An antibody Fv modelled against a cupin from the Patescibacteria group

The starting design was an antibody Fv whose heavy-chain and light-chain loops lay across strands and loops of the target, a cupin from the Patescibacteria group, possibly one domain of the full protein. Every structure and outcome here was computed, so each verdict reflects a predicted interface and no laboratory measurement. Residues are numbered sequentially along each chain, without a standard antibody scheme.

Target sequence: MVVMPNTIIKPWGFEIKLTDDSLPYSGKIAFTKAGHRWSLQSHDQKTETITLLSGQAKFTLGQDTNEMKPNIGYTVLPNTIHRFEAISDCVTVEIATPEIGTTTRLQDDFNRPSETETIRNSPNRGWNNLNE

Starting design: VH: DVQLQESGPSLVKPSQTLSLTCSVTGDSIKWRFGSWIRKFPGNRLEYMGFVYHSGETAYNPSLKSRISITRDTSKNQYYLDLNSVTTEDTATYYCANRGMAYWGQGTLVTVSA VL: DIVLTQSPATLSVTPGNSVSLSCRASQSVTKALHWYQQKSHESPRLLIKYASTLLSGIPSRFSGSGSGTDFTLSINSVETEDFGMYFCQQSKGFQTTFGGGTKLEIK

Here is the predicted structure of the unmutated complex.
Amino acid sequence: MVVMPNTIIKPWGFEIKLTDDSLPYSGKIAFTKAGHRWSLQSHDQKTETITLLSGQAKFTLGQDTNEMKPNIGYTVLPNTIHRFEAISDCVTVEIATPEIGTTTRLQDDFNRPSETETIRNSPNRGWNNLNE
Amino acid sequence: DVQLQESGPSLVKPSQTLSLTCSVTGDSIKWRFGSWIRKFPGNRLEYMGFVYHSGETAYNPSLKSRISITRDTSKNQYYLDLNSVTTEDTATYYCANRGMAYWGQGTLVTVSA
Amino acid sequence: DIVLTQSPATLSVTPGNSVSLSCRASQSVTKALHWYQQKSHESPRLLIKYASTLLSGIPSRFSGSGSGTDFTLSINSVETEDFGMYFCQQSKGFQTTFGGGTKLEIK
Repeated sequence: MVVMPNTIIKPWGFEIKLTDDSLPYSGKIAFTKAGHRWSLQSHDQKTETITLLSGQAKFTLGQDTNEMKPNIGYTVLPNTIHRFEAISDCVTVEIATPEIGTTTRLQDDFNRPSETETIRNSPNRGWNNLNE
Repeated sequence: DVQLQESGPSLVKPSQTLSLTCSVTGDSIKWRFGSWIRKFPGNRLEYMGFVYHSGETAYNPSLKSRISITRDTSKNQYYLDLNSVTTEDTATYYCANRGMAYWGQGTLVTVSA
Repeated sequence: DIVLTQSPATLSVTPGNSVSLSCRASQSVTKALHWYQQKSHESPRLLIKYASTLLSGIPSRFSGSGSGTDFTLSINSVETEDFGMYFCQQSKGFQTTFGGGTKLEIK
């Protein structure tokens, strides 16, 4: 089955969602603008693996931040603090279990709320005022 | 290699502020979390909180009104301030970084009149 | 908050024998459970992270298992340098707590 690209605009760039939500796994390509970063966050149920395909970035995994090596799988287990930070324009690939549970954000540069099932299923996922 | 060293007063009077410094050598704290942990008489460990490399914090809720954890990357140091101490704050205080893989040697702080 | 209960409080063992130390969480922490050793007059030393991942430089006689609420640290063929305190620690999300500890002592 061929899935049409689904581009999701983010305050730090955009994602191309590779998988439809009915599958037991998820795949995305993310494009993150230089100097921008994802939330400092934790997932209570989701497992994900993120790899840097191009660019320079820092990755926080647990309570440790290091320069991200390209083409290395960085696996985030449930309840693990993590954050991607772009130094230059970056392309990443994410492979994950399905979107379930709660994402708790300790800090977000764009003031997005922590993500519960209710918020995940709501219009704009609470991101309404992030247009430039 | 990487070493953390706590410093500060060993004796503090009740109602005062306990202030400790953690000096790090052998690695830069630029991208690290800094954590503080204390060990009470009787071997009970309590996680106090962390500071993230851009300055954000998460604190133990039991301490939230009294604690401040900060950092100075140019000095490669972390700091702990604990306000309004009582004798129940007597403990050995540790700093740690990199997911608590590296610990300081600890410093005993006694709160006594 | 999440309470971690370690048992037994004290475990006496003859060197060469094997032991298991228990840590139980009051609610699921998935695999976000870590083990530390602390010898007298020393700082804690991280042995195992995420229930079962042995840190570099830690002897292979140490192993961890468990998920959810029940966790075990095992030491095969205890050596004299292994005596001391053992603590579990959970890191679910941004909150963390320690267990009360198990003292491992020579029989």

Heavy-chain CDR-H1 lay along the target from Lys58 to Glu67, and Arg98 of CDR-H3 formed a salt bridge with target Asp64. CDR-H2 reached target Arg37, Arg83 and Glu85, along with the nonpolar Leu40, Ile81 and Leu106. Light-chain Phe94 rested on those same nonpolar residues, while other light-chain residues met the target loop from Leu77 to Thr80.

Round 1 tried heavy-chain Y52D, and predicted affinity was essentially unchanged. In CDR-H2, Tyr52 had packed against target Leu40 and Arg83 and hydrogen-bonded to Glu85, whereas the short aspartate only grazed Gln107. Nearby, heavy-chain His53 picked up contacts with target Thr65. Either the ring had contributed little overall or such adjustments made up for it. The starting design remained the current lead.

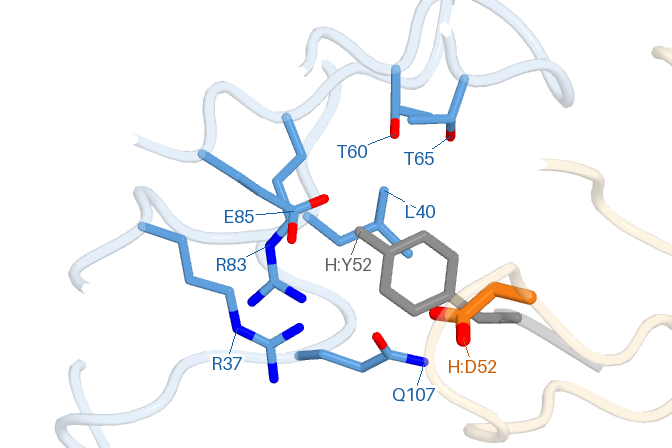
Heavy-chain Y52D near target Leu40, Arg83, Glu85 and Gln107, with the old side chain gray, the new one orange and target residues blue. Only one of the repeated predictions is pictured each time, with dashes for its possible hydrogen bonds; the text follows the consensus of the predictions, so the two can differ.

In round 2, heavy-chain S35N was predicted to bind better and became the current lead. Both serine and asparagine at this CDR-H1 position hydrogen-bonded to target Gln63. The longer amide may have met Gln63 at a more comfortable distance or angle. The contacts alone did not explain the gain, however, since heavy-chain Trp31 and Arg32 lost hydrogen bonds to target Thr65.

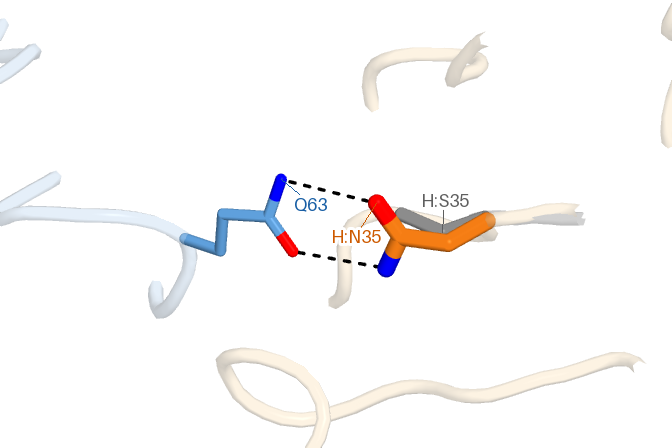
Heavy-chain S35N beside target Gln63.

With light-chain Y50R in round 3, predicted affinity increased. In the current lead, this CDR-L2 tyrosine had simply leaned on target Thr80. Arginine packed against Leu77 and hydrogen-bonded to Thr80 and the backbone of Pro78, probably because its long stem and hydrogen-donating tip suited a loop offering both carbon surface and oxygen atoms. The backbones of heavy-chain Gly99 and light-chain Gly93 also gained hydrogen bonds, to target Gln63 and Asn79 respectively. The current lead now carried both S35N and Y50R.

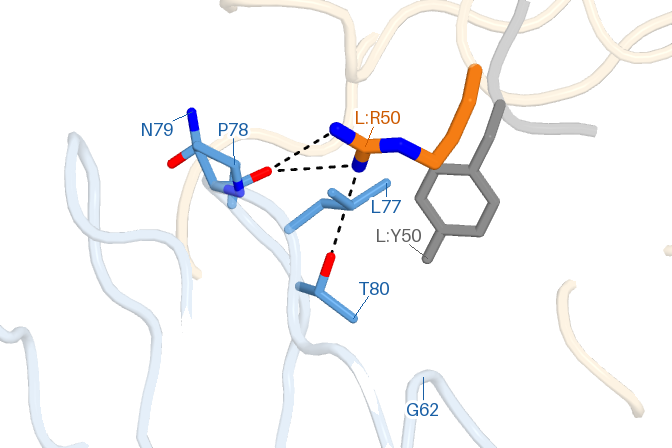
Light-chain Y50R with target Leu77, Pro78, Asn79 and Thr80.

Round 4 introduced heavy-chain F50Y, and predicted affinity fell sharply. Phe50 of CDR-H2 had packed on target Leu106, but tyrosine only brushed Leu40, Leu106 and Gln107. Heavy-chain Ala58 also came away from Leu106, and Phe33 shifted from target Ile81 to Leu40. A hydroxyl needs room and a hydrogen-bonding partner, and this nonpolar spot may have offered neither. The mutation was dropped.

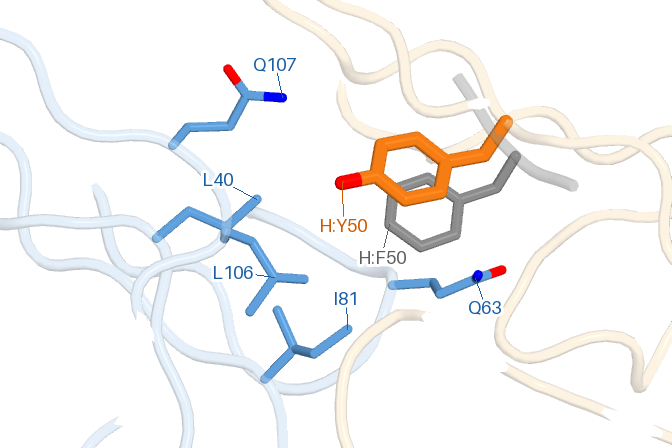
Heavy-chain F50Y near target Leu40, Ile81, Leu106 and Gln107.

Heavy-chain H53T, in round 5, was expected to reduce affinity and was not kept. His53 of CDR-H2 had hydrogen-bonded to target Glu85, while the shorter threonine packed against Thr65 and bonded to it instead. Hydrogen bonds to a charged carboxylate are often stronger than those between neutral groups, so this was plausibly a poor trade, even with heavy-chain Tyr52 newly engaging target Thr60.

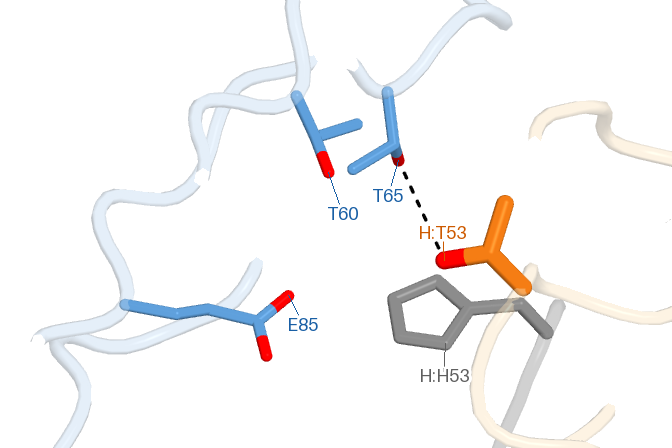
Heavy-chain H53T with target Thr60, Thr65 and Glu85.

Round 6 made light-chain F94G, which was predicted to bind worse. From CDR-L3, the phenylalanine ring had covered target Leu40, Gln41, Ser42, Ile81, Thr104 and Leu106. Glycine, having no side chain, made only glancing contact with Ser42, Ile81 and Leu106. Heavy-chain Phe50 gained packing on Leu40, but that apparently could not replace the lost coverage. The current lead kept Phe94.

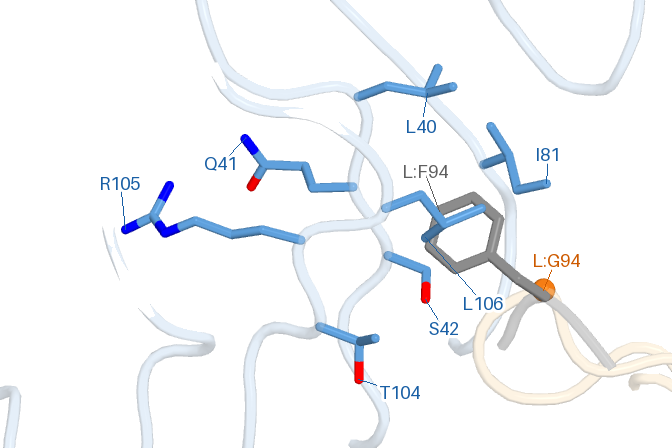
Light-chain F94G over target Leu40, Gln41, Ser42, Ile81, Thr104 and Leu106.

For light-chain S91D in round 7, predicted affinity decreased. Serine and aspartate at this CDR-L3 position each lay just within reach of target Asn79, but light-chain Gly93 lost its backbone hydrogen bond to that residue. A negative charge with no positive partner on the target may have unsettled the loop. Serine was retained.

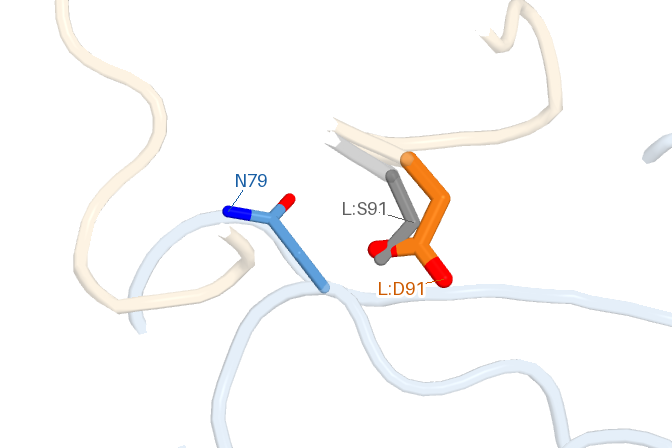
Light-chain S91D near target Asn79.

Round 8 tested light-chain G93Y, which was expected to hurt badly and was discarded. Gly93 had bonded to target Asn79 through its backbone. With tyrosine there, the complex could not be modelled with confidence, so no new contacts could be trusted. Glycine fits tight spaces and adopts backbone angles that other residues resist, and CDR-L3 may have needed either property.

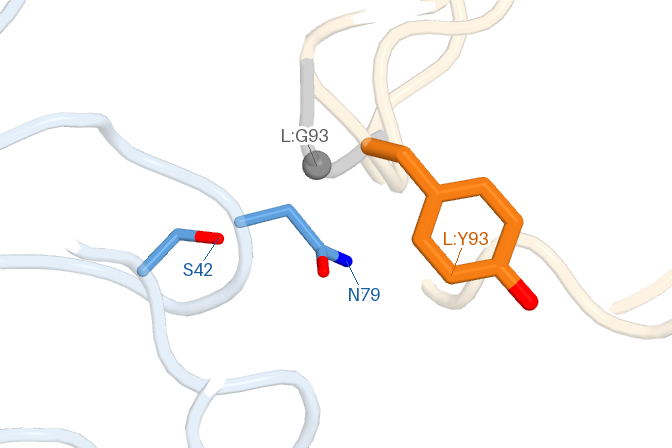
Light-chain G93Y with target Ser42 and Asn79.

In round 9, heavy-chain F33L left predicted affinity about level. Phe33 of CDR-H1 had packed on target Thr60, Gln63 and Ile81 and formed a backbone-to-backbone hydrogen bond with Gln63. Leucine kept the contacts with Gln63 but gave up the others, while heavy-chain Tyr52 gained contacts with target Thr60 and Arg83. A smaller nonpolar residue seemed adequate, perhaps with that neighbour's help, and the current lead stayed as it was.

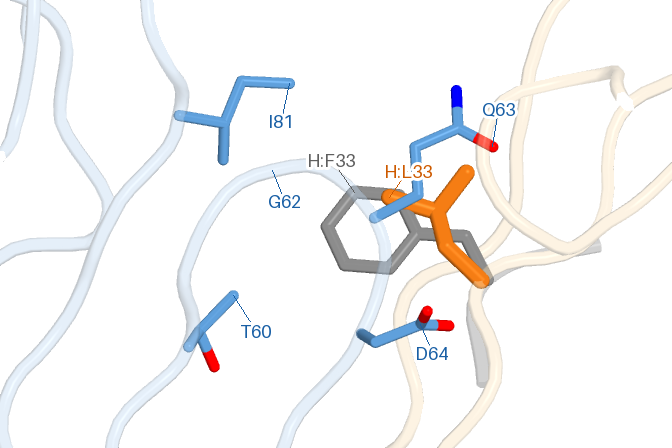
Heavy-chain F33L beside target Thr60, Gln63 and Ile81.

Round 10 brought light-chain F94L, and predicted affinity decreased steeply. Of the broad surface under the phenylalanine, leucine packed only on target Leu106. Heavy-chain Phe50 lost its hold on Leu106, and heavy-chain Glu56 came close to the like-charged target Asp109. That wider disturbance may be why leucine fared even worse than glycine. Neither replacement matched the flat ring, which stayed.

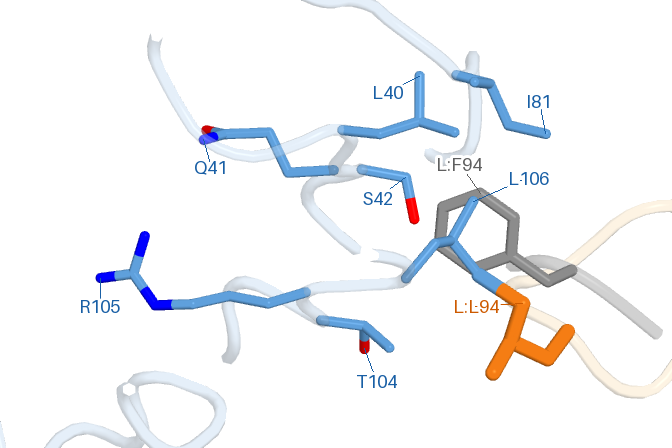
Light-chain F94L over target Leu40, Ile81, Thr104 and Leu106.

Light-chain V29T followed in round 11 and was expected neither to help nor to hurt. Val29 of CDR-L1 had scarcely reached target Asn79, and the similarly shaped threonine formed a hydrogen bond to it through its backbone. Such a bond at the edge of an interface may only replace one with water. The mutation was not carried forward.

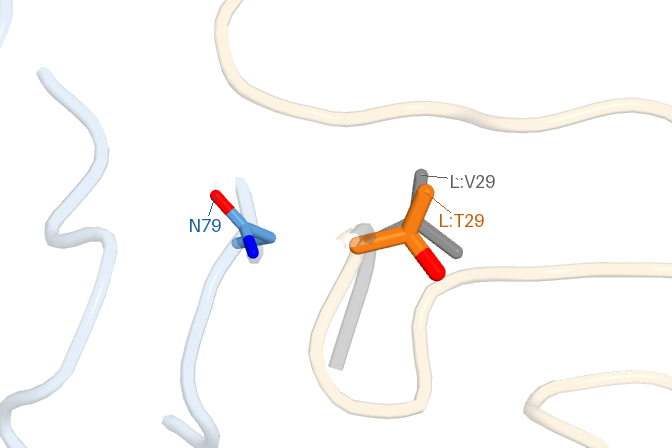
Light-chain V29T near target Asn79.

Round 12 repeated heavy-chain Y52D, now alongside S35N and Y50R, and predicted affinity again held steady. Tyrosine's packing on target Leu40 and its bond to Glu85 gave way to faint contacts with Leu40 and Gln107. Heavy-chain Glu56 gained a salt bridge to target Arg83, while light-chain Gly93 lost its bond to target Asn79. The ring thus looked dispensable in both backgrounds, though the current lead did not change.

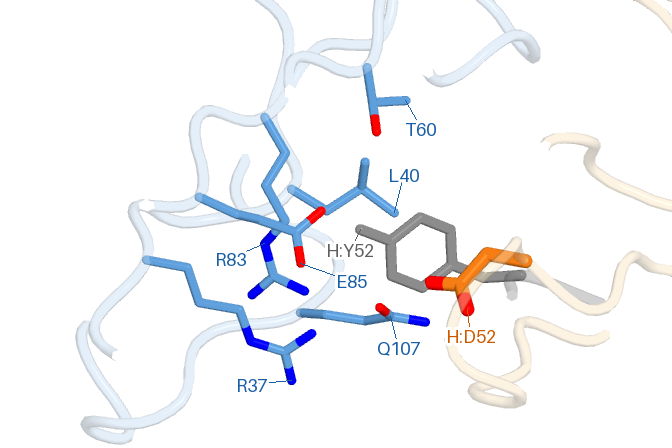
Heavy-chain Y52D with target Leu40, Arg83, Glu85 and Gln107.

With heavy-chain F33Q in round 13, the design was predicted to bind far worse. Like leucine, glutamine kept the packing and backbone bond with target Gln63 and lost Thr60 and Ile81. This time, though, heavy-chain Tyr52 gave up its bond to target Glu85, and light-chain Phe94 came off target Leu40. Since the two replacements made the same direct contacts, the likelier problem was a polar amide disturbing nonpolar surroundings. Phe33 was kept.

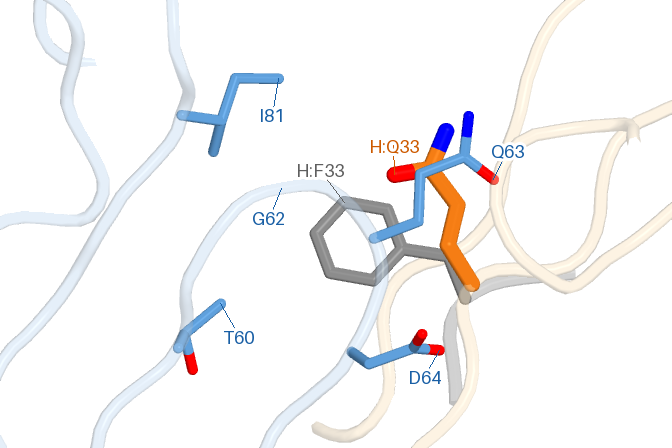
Heavy-chain F33Q beside target Thr60, Gln63 and Ile81.

Round 14 tried heavy-chain F50L, which was expected to reduce affinity greatly. Phenylalanine had rested on target Leu106, but the leucine variant yielded no reliable binding pose from which to read contacts. With tyrosine also unfavorable, the position seemed to need phenylalanine's particular shape as well as its nonpolar character. The current lead was unchanged.

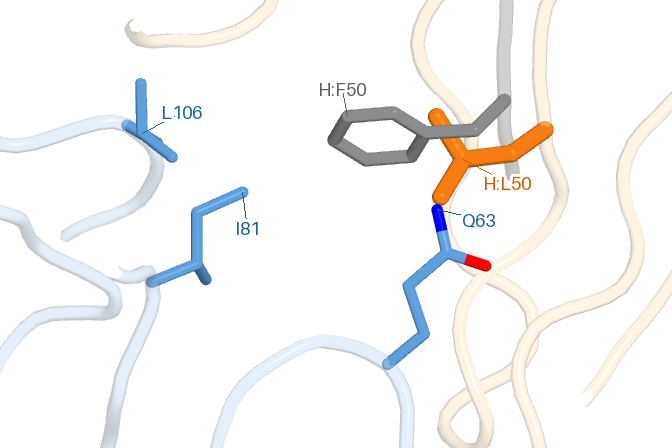
Heavy-chain F50L with target Gln63, Ile81 and Leu106.

In round 15, heavy-chain T57P made predicted affinity fall a long way, and it was set aside. Thr57 of CDR-H2 had only skimmed target Leu106, and proline gained a backbone hydrogen bond to Gln107. Yet light-chain Phe94 lost target Leu40 and Gln41, and light-chain Gly93 lost its bond to target Asn79. Proline restricts the backbone, and it may have reshaped CDR-H2 enough to disturb the adjoining CDR-L3.

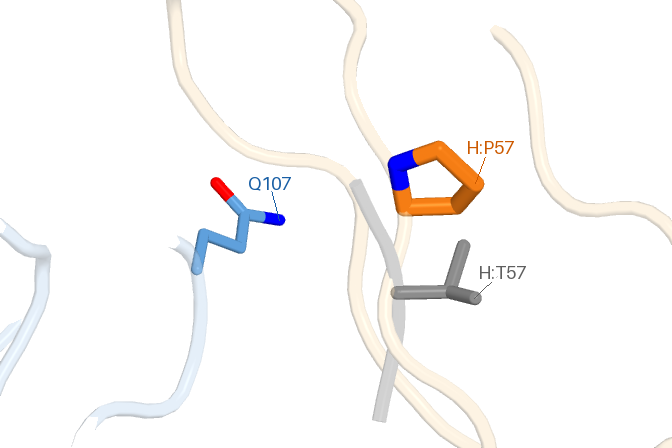
Heavy-chain T57P beside target Gln107.

Round 16 made heavy-chain Y52R, which was expected to hurt severely. In place of tyrosine's packing on target Leu40 and hydrogen bond to Glu85, arginine formed a salt bridge with Glu85 and a hydrogen bond to Thr60. It also put a positive charge close to target Arg37 and Arg83, and that repulsion probably outweighed the new attractions. The mutation was rejected.

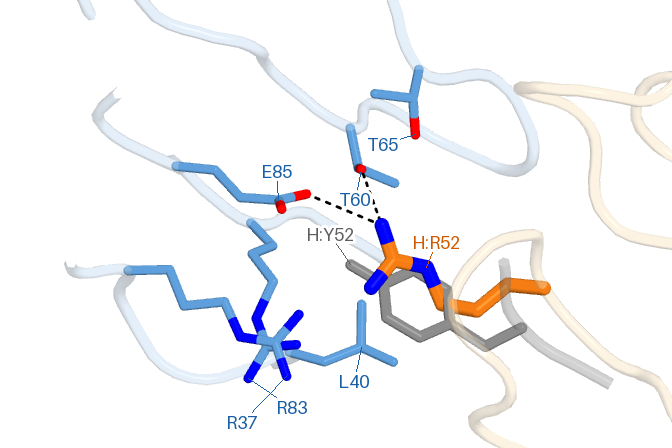
Heavy-chain Y52R among target Arg37, Thr60, Arg83 and Glu85.

For heavy-chain Y52S in round 17, predicted affinity rose, making this the current lead. Serine gave up tyrosine's bond to target Glu85 and touched Leu40 only lightly. Around it, heavy-chain Glu56 gained packing on target Leu40, His53 on target Thr65 and Trp31 on target Asn66. A small side chain may have let these neighbours settle closer. Aspartate, also small, had merely broken even, perhaps because it brought a negative charge near Glu85.

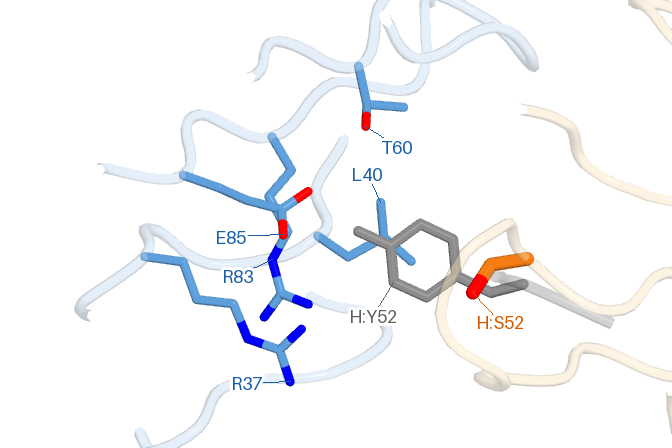
Heavy-chain Y52S with target Arg37, Leu40, Arg83 and Glu85.

The best design overall therefore combined heavy-chain S35N and Y52S with light-chain Y50R. It was predicted to bind far better than the starting design, and its interface was modelled with confidence.

Final design: VH: DVQLQESGPSLVKPSQTLSLTCSVTGDSIKWRFGNWIRKFPGNRLEYMGFVSHSGETAYNPSLKSRISITRDTSKNQYYLDLNSVTTEDTATYYCANRGMAYWGQGTLVTVSA VL: DIVLTQSPATLSVTPGNSVSLSCRASQSVTKALHWYQQKSHESPRLLIKRASTLLSGIPSRFSGSGSGTDFTLSINSVETEDFGMYFCQQSKGFQTTFGGGTKLEIK

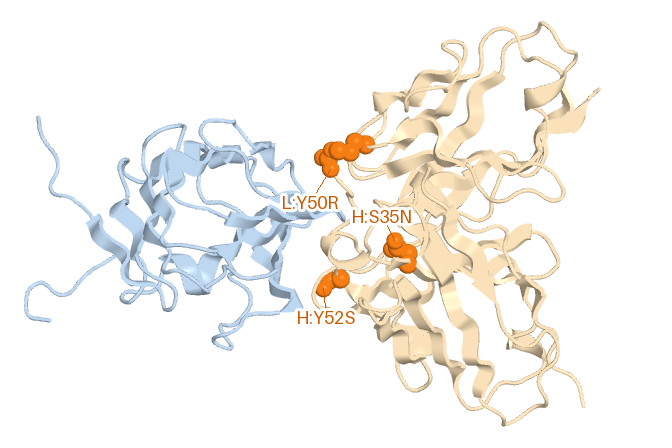
The whole final complex, with the target pale blue, the binder pale orange and the side chains that differ from the start as orange spheres.

On this target, the predictions favored covering the nonpolar patch of Leu40, Ile81 and Leu106 with phenylalanines at light-chain 94 and heavy-chain 50, supported by a nonpolar residue, phenylalanine or leucine, at heavy-chain 33. Around that core they favored asparagine at heavy-chain 35 for target Gln63, histidine at heavy-chain 53 for target Glu85, and arginine at light-chain 50 for the target loop from Leu77 to Thr80. Small, neutral serine did best at heavy-chain 52, and CDR-L3 did better keeping Ser91 and Gly93. Heavy-chain Trp31, Glu56 and Arg98 also carried the modelled interface, the tryptophan through packing and the others through salt bridges, but none was varied.

The predictions disfavored shrinking the phenylalanines at light-chain 94 and heavy-chain 50, adding polar groups at heavy-chain 33 or 50, and placing positive charge beside target Arg37 and Arg83. They also disfavored aspartate at light-chain 91, a bulky ring at light-chain 93 and proline at heavy-chain 57, even where a mutation brought a new hydrogen bond of its own.